The target was human neurotrypsin, specifically its SRCR domain.

Target sequence: IRLAGGSSVHEGRVELYHAGQWGTVCDDQWDDADAEVICRQLGLSGIAKAWHQAYFGEGSGPVMLDEVRCTGNELSIEQCPKSSWGEHNCGHKEDAGVSCTP

Starting antibody Fv, numbered sequentially along each chain: VH: EVQLVESGGGLVQPGGSLRLSCAASGFTIQYDWMNWVRQAPGKGLEWVGEIRLTPGTDTTHYAESVKGRFTISRDDSKNSLYLQMNSLKTEDTAVYYCARLGIRKLRGDDDEYYKAPWGQGTTVTVSS VL: DIVMTQTPLSLSVTPGQPASISCKSSQSVLENDVYNYLNWVLQKPGQSPQRLIYEGSKRASGVPDRFSGSGSGTDFTLKISRVEAEDVGVYYCMQDLEDITFGQGTKLEIK

Predicted complex (target, then binder):
Amino acid sequence: IRLAGGSSVHEGRVELYHAGQWGTVCDDQWDDADAEVICRQLGLSGIAKAWHQAYFGEGSGPVMLDEVRCTGNELSIEQCPKSSWGEHNCGHKEDAGVSCTP
Amino acid sequence: EVQLVESGGGLVQPGGSLRLSCAASGFTIQYDWMNWVRQAPGKGLEWVGEIRLTPGTDTTHYAESVKGRFTISRDDSKNSLYLQMNSLKTEDTAVYYCARLGIRKLRGDDDEYYKAPWGQGTTVTVSS
Amino acid sequence: DIVMTQTPLSLSVTPGQPASISCKSSQSVLENDVYNYLNWVLQKPGQSPQRLIYEGSKRASGVPDRFSGSGSGTDFTLKISRVEAEDVGVYYCMQDLEDITFGQGTKLEIK
């Protein structure tokens, strides 16, 4: 997991490494609970904000996940309800992002 | 209820300037891709430009026919979108619409988002 | 700019009969083999435009199911299975992959 396209290491487009390549997450139903899990997974804590519509720019490669619906209490995105890997109806104009509090 | 209301249209001479306003209610325009679209009398729809929030500043894009003459801005405290039109030409005569044409889907409101509103339009006439 | 070409530019249809409008783009509007940046917009007489179809085939909320969109890439079709009097207006295809562009419009009239 990594953040790309942000002005700091605490924010950016969410990118996941799966099956040998980096990909993005679709912003469908993406919210602050999802952002909190991402920030926790990166070792960042505090208030988290979700971003939509490729706020941090469009990624490349496949869209890896869609419909991520974390409760906010999970330790990693893999524990959250979500689509099967690679199953989506999205383009990169829907790439999800986060801002984590330093 | 989601609503967009344009104002500021009128009659102006070629070379003149005019500023259009678009007041939004029922949603917060800061986080959406907002657009201006125009329609000349008896003609089809023509995209004018867009504004969206990006890190550090807003990003705008314009149709080639208006680039360098028109400027889109947003005032988040007034939940309002603006179109500054300079160096107006007779071919700029049209009804001007603001529109939310974004593709964002939020929890609980996904289907409602795709009811992207268009305003009622405001008429700009550029003639001597 | 991506040029959108509609055919026909005008239709006159007897109520209850089907109608079909074609839209062709100068380049593909498909991303990731699944997402078409293609919309259909209706402007009824004296009204502002309204979105009917997004993502090539999905109906916007409140749009009757007699409207359907199909196609992918560069070739798209809007169909109305049974035209009603309220369907009169001008139909535009619109791409939003890049800077937005519209087709020329297709005027639908009742015979």

None of these binders was made or assayed, so every structure and binding effect is a prediction.

Step 1 combined heavy-chain Leu53Val + Thr54Leu with light-chain Tyr37Leu and came out far behind the starting design in the prediction. Heavy-chain Leu53 had rested against target Trp51 and Tyr55, heavy-chain Thr54 had grazed that same tyrosine, and light-chain Tyr37 had lain against target Lys93. The variant could not be placed reliably on the target, so there were no new contacts to explain the loss. The starting design remained the incumbent.

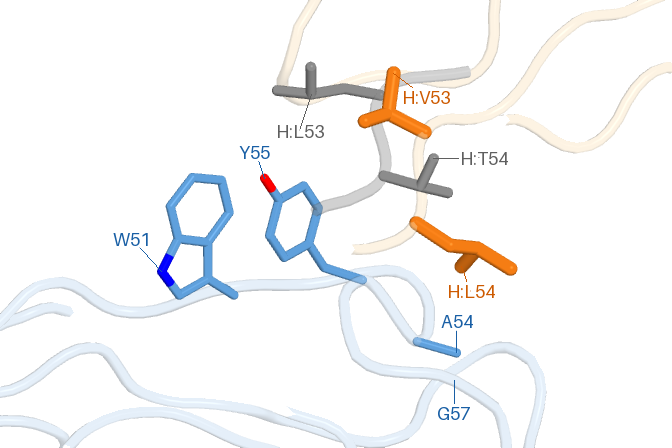
Heavy-chain Leu53Val + Thr54Leu near target Trp51 and Tyr55, with old side chains gray, new ones orange and target residues blue. The close-ups each come from a single predicted structure, whose polar contacts are dashed; only those that persist from model to model count as bonds in the text.

Step 2, heavy-chain Leu106Ile, left predicted binding about the same. Leucine had packed against target His52, whereas isoleucine only brushed target Gln29. Nearby in CDR-H3, the salt bridge to target Asp28 passed from heavy-chain Lys105 to Arg104, so gains and losses may have cancelled. The edit was not kept.

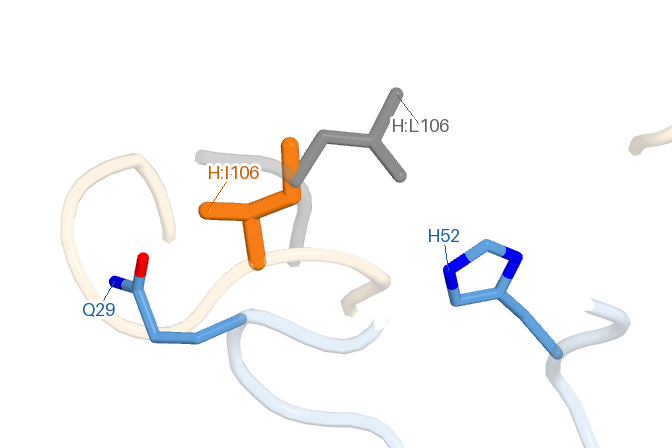
Heavy-chain Leu106Ile with target Gln29 and His52.

In step 3, heavy-chain Thr54Gln + Ile103Ala was predicted to diminish binding and was dropped. The glutamine, like the threonine before it, made only glancing contact. Ile103 had packed against target Lys93 and Glu94 and formed a backbone hydrogen bond to target Gln53, while alanine merely skimmed Glu94. Losing that bulk plausibly cost more than new hydrogen bonds elsewhere repaid, although neither edit was isolated.

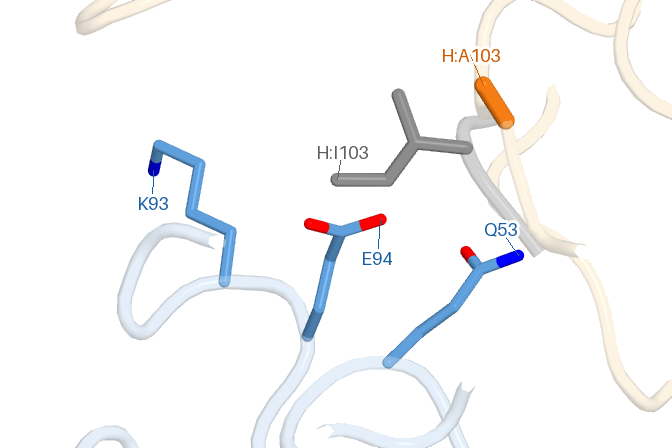
Heavy-chain Ile103Ala with target Gln53, Lys93 and Glu94.

Step 4 introduced heavy-chain Lys105Arg, which was expected neither to help nor to hurt. Arginine kept the salt bridge to target Asp28 and the backbone hydrogen bond with target Gln29, and added a salt bridge to target Glu94. Three heavy-chain residues lost contacts with target Gln53, however, perhaps offsetting the extra charge pair. The incumbent stayed.

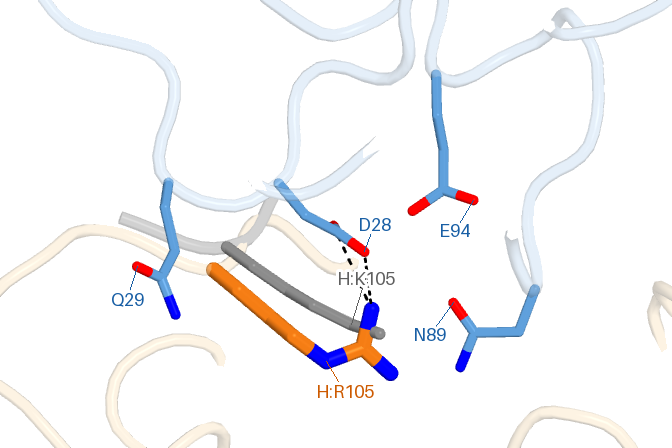
Heavy-chain Lys105Arg with target Asp28, Gln29 and Glu94.

With light-chain Glu31Thr, step 5 was predicted to bind more weakly, though with some doubt. Glutamate had sat near the like charge of target Glu58, but it had also packed against target Gly91 and His92 and hydrogen-bonded to the His92 backbone. The shorter threonine scarcely reached Gly91, suggesting that those contacts were worth more than relief from the repulsion. Glutamate was retained.

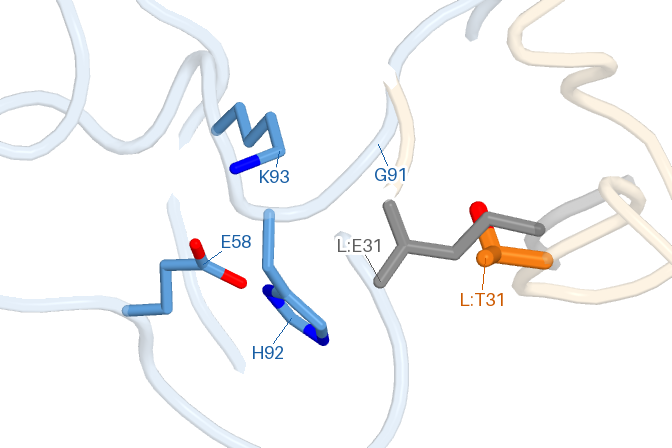
Light-chain Glu31Thr with target Glu58, Gly91 and His92.

Step 6, light-chain Tyr35Lys, came out slightly ahead in the prediction. Tyrosine had lain against target Cys90 and Gly91. Lysine still met Cys90 and now packed against target Glu94, forming a salt bridge with it. A long side chain with a positive tip seemed to suit this acidic spot, while the loss of two heavy-chain hydrogen bonds to target Gln53 may have limited the gain. This variant became the incumbent.

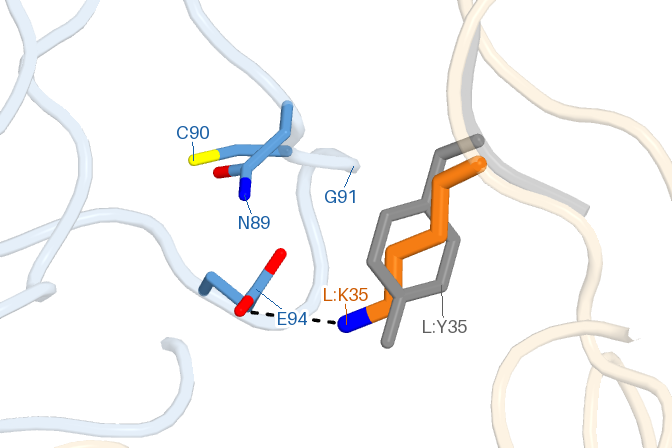
Light-chain Tyr35Lys with target Cys90, Gly91 and Glu94.

Step 7 tried heavy-chain Arg107Lys + light-chain Leu97Lys, and predicted binding hardly moved. Heavy-chain Arg107 had formed salt bridges with target Asp31 and Asp34 and hydrogen bonds to the target backbone at Gln29, Val68 and Cys70. Lysine, lacking arginine's broad guanidinium group, kept only the Asp31 bridge. Light-chain position 97 held its backbone hydrogen bond to target Lys93. The contacts did not explain why so much could be lost so cheaply. Neither edit was adopted.

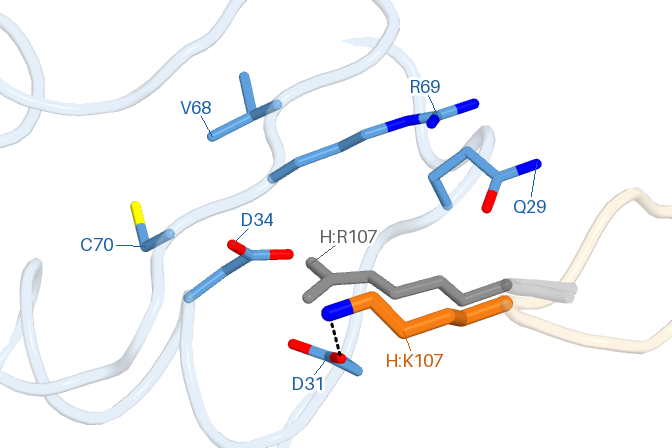
Heavy-chain Arg107Lys with target Gln29, Asp31, Asp34 and Cys70.

Step 8 took light-chain Leu97Lys alone and finished level with the incumbent in the prediction. Both residues bonded to target Lys93 through their backbone, which probably explained why the side chain mattered little. The incumbent was unchanged.

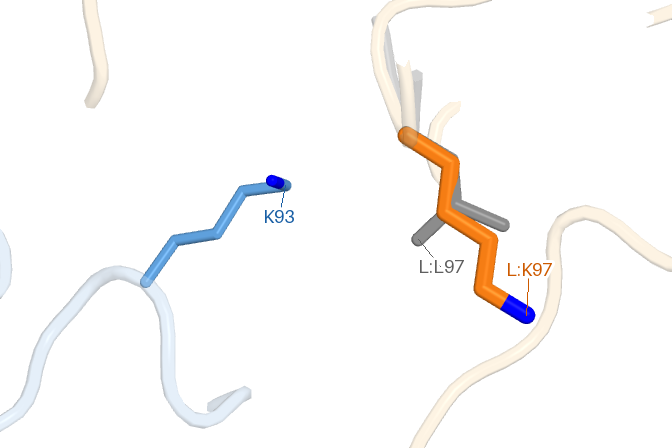
Light-chain Leu97Lys with target Lys93.

In step 9, heavy-chain Leu53Gln was expected to hurt binding and was discarded. Both side chains packed against target Tyr55, but a polar amide may have been a poorer partner for the aromatic ring than a hydrocarbon. Contacts also shifted farther away, where heavy-chain Arg107 lost its hydrogen bonds to target Val68 and Cys70, so the cause need not have been purely local.

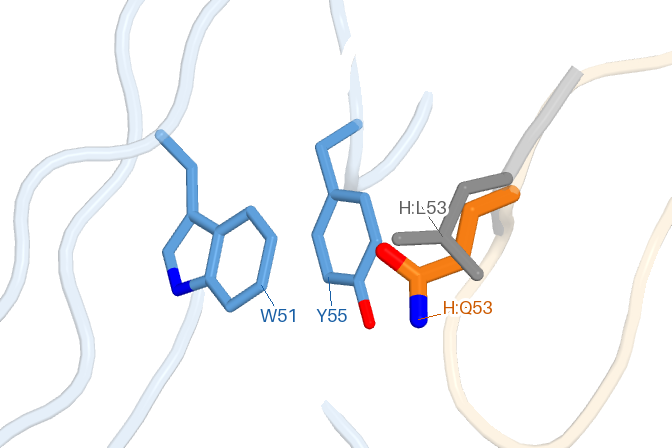
Heavy-chain Leu53Gln with target Trp51 and Tyr55.

Step 10 joined heavy-chain Leu53Pro + Arg104Lys to light-chain Leu97Lys and was predicted to boost binding. Proline preserved nonpolar packing against target Tyr55 and may have stiffened CDR-H2. Heavy-chain Lys104 lay against target His52 and Gln53, where the incumbent's arginine had packed only against Gln53. Light-chain Lys97 kept the backbone bond to target Lys93, and heavy-chain Tyr31 gained contact with target Lys49. Because Leu97Lys had been neutral alone, the heavy-chain pair was the likelier source of the gain, but their shares could not be separated. All three edits were carried forward.

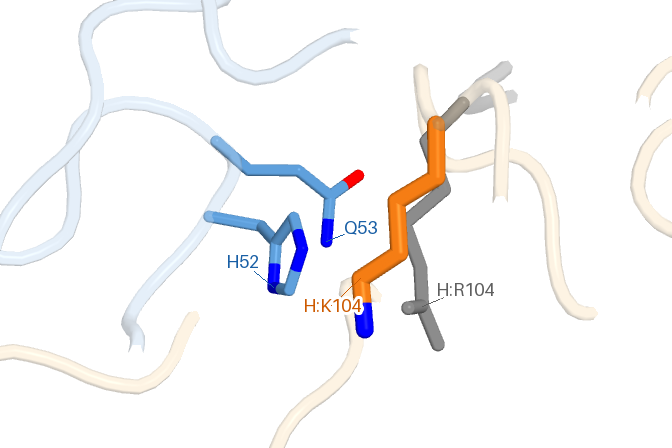
Heavy-chain Arg104Lys with target His52 and Gln53.

Step 11, heavy-chain Thr54Leu with light-chain Val34Gly + Tyr37Leu, was predicted to bind far more weakly. In the incumbent, light-chain Val34 had covered target His88 and Asn89, light-chain Tyr37 had leaned on target Lys93, and heavy-chain Thr54 had just reached target Tyr55. No dependable binding arrangement emerged for the variant. Thr54Leu and Tyr37Leu had also appeared together in step 1, which cast suspicion on them without singling out either. The incumbent stood.

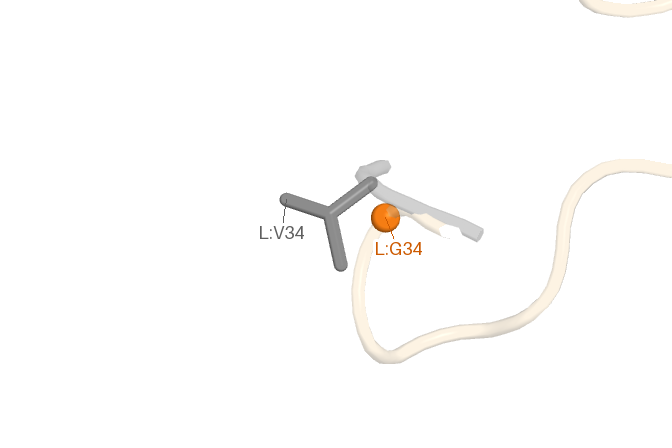
Light-chain Val34Gly, with the old binder laid onto the new pose and no target residue near enough to draw.

Step 12 made heavy-chain Leu106Ile + light-chain Lys58Asn and came out ahead in the prediction. The leucine had by then only grazed target Gln29 and His52, and isoleucine settled against His52. Light-chain Lys58 had lightly touched target Asn89, while asparagine made no lasting contact. Heavy-chain Ile103 also lost its hold on target Gln53, Lys93 and Glu94, so the contacts accounted poorly for the gain. Since Leu106Ile had been neutral in step 2, the difference could have come from Lys58Asn or from the altered surroundings. Both edits entered the incumbent.

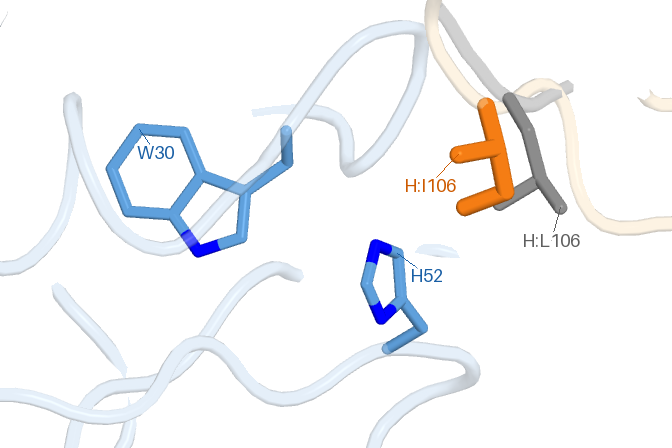
Heavy-chain Leu106Ile with target Trp30 and His52.

In step 13, heavy-chain Arg107Lys with light-chain Glu31Asp + Val34Gly was expected to hurt binding greatly. Heavy-chain Arg107 had bridged target Asp31 and Asp34, light-chain Glu31 had reached the backbone of target His92, and light-chain Val34 had packed against target Asn89. The variant's placement was too uncertain to read. Every edit shortened or removed a contacting side chain, but Arg107Lys had been tolerated in step 7, pointing toward the light-chain edits or the combined loss. None was kept.

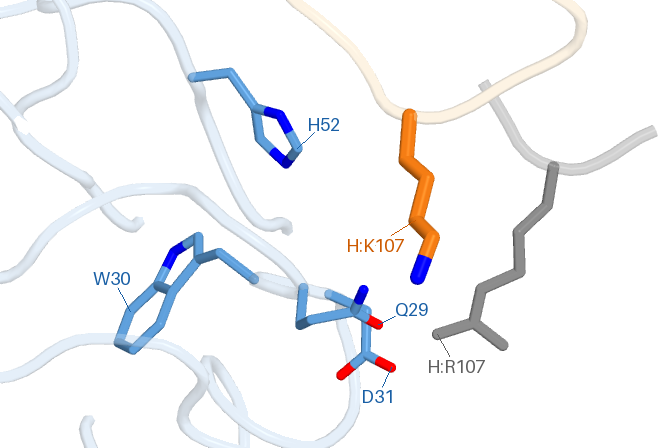
Heavy-chain Arg107Lys with target Gln29, Trp30, Asp31 and His52, the old binder laid onto the new pose.

Step 14 combined heavy-chain Pro55Gly + Lys105Arg with light-chain Lys35Tyr and was predicted to diminish binding sharply. Heavy-chain Pro55 had packed against target Tyr55 and Phe56, whereas glycine offered only a backbone hydrogen bond with Tyr55. The restored light-chain tyrosine packed broadly but gave up the salt bridge to target Glu94, which now paired with heavy-chain Arg105. Lys105Arg alone had been neutral and light-chain position 35 had mattered only slightly, so losing proline's packing and rigidity was a plausible, though unisolated, cause. The edits were rejected.

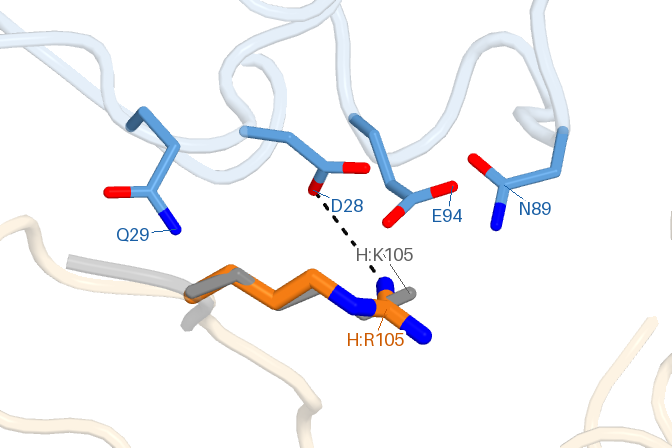
Heavy-chain Lys105Arg with target Asp28, Gln29, Asn89 and Glu94.

The best design overall was the incumbent from step 12, carrying heavy-chain Leu53Pro + Arg104Lys + Leu106Ile and light-chain Tyr35Lys + Lys58Asn + Leu97Lys. It came out far ahead of the start in the prediction, and its interface was modelled with moderate confidence.

Final sequence: VH: EVQLVESGGGLVQPGGSLRLSCAASGFTIQYDWMNWVRQAPGKGLEWVGEIRPTPGTDTTHYAESVKGRFTISRDDSKNSLYLQMNSLKTEDTAVYYCARLGIKKIRGDDDEYYKAPWGQGTTVTVSS VL: DIVMTQTPLSLSVTPGQPASISCKSSQSVLENDVKNYLNWVLQKPGQSPQRLIYEGSNRASGVPDRFSGSGSGTDFTLKISRVEAEDVGVYYCMQDKEDITFGQGTKLEIK

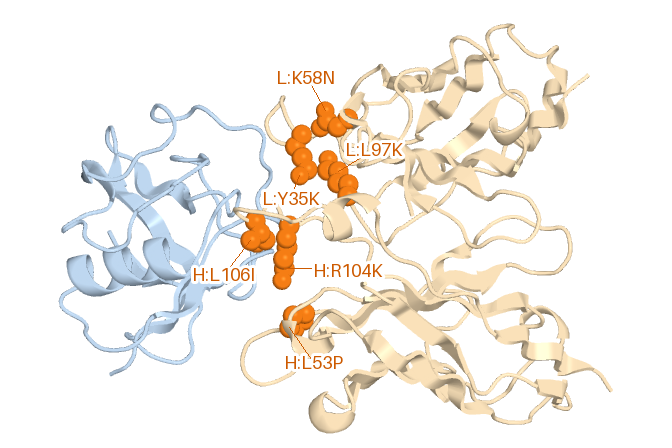
The whole final complex, with the target pale blue, the binder pale orange and side chains that differ from the start as orange spheres.

Taken together, the predictions favored positive side chains facing the target's acidic residues: light-chain Lys35 at target Glu94, heavy-chain Lys105 beside target Asp28, and heavy-chain Arg107 at target Asp31 and Asp34. Lysine and arginine each appeared acceptable at those two heavy-chain positions, and an extra salt bridge did not guarantee a gain. The target's aromatic patch at Trp51, Tyr55 and Phe56 was best served by heavy-chain Tyr31 and nonpolar residues at heavy-chain 53 and 55, both proline in the best design. Heavy-chain Lys104 and Ile106 covered target His52, though each was adopted alongside other edits.

Along target His88 to Lys93, the predictions favored keeping the reach of light-chain Glu31, the nonpolar bulk of Val34 and the ring of Tyr37, while light-chain position 97 accepted leucine or lysine. They argued against glutamine at heavy-chain 53 and, less firmly, threonine at light-chain 31. On the evidence of combined edits only, they also discouraged enlarging heavy-chain Thr54 or trimming packed side chains to glycine or alanine.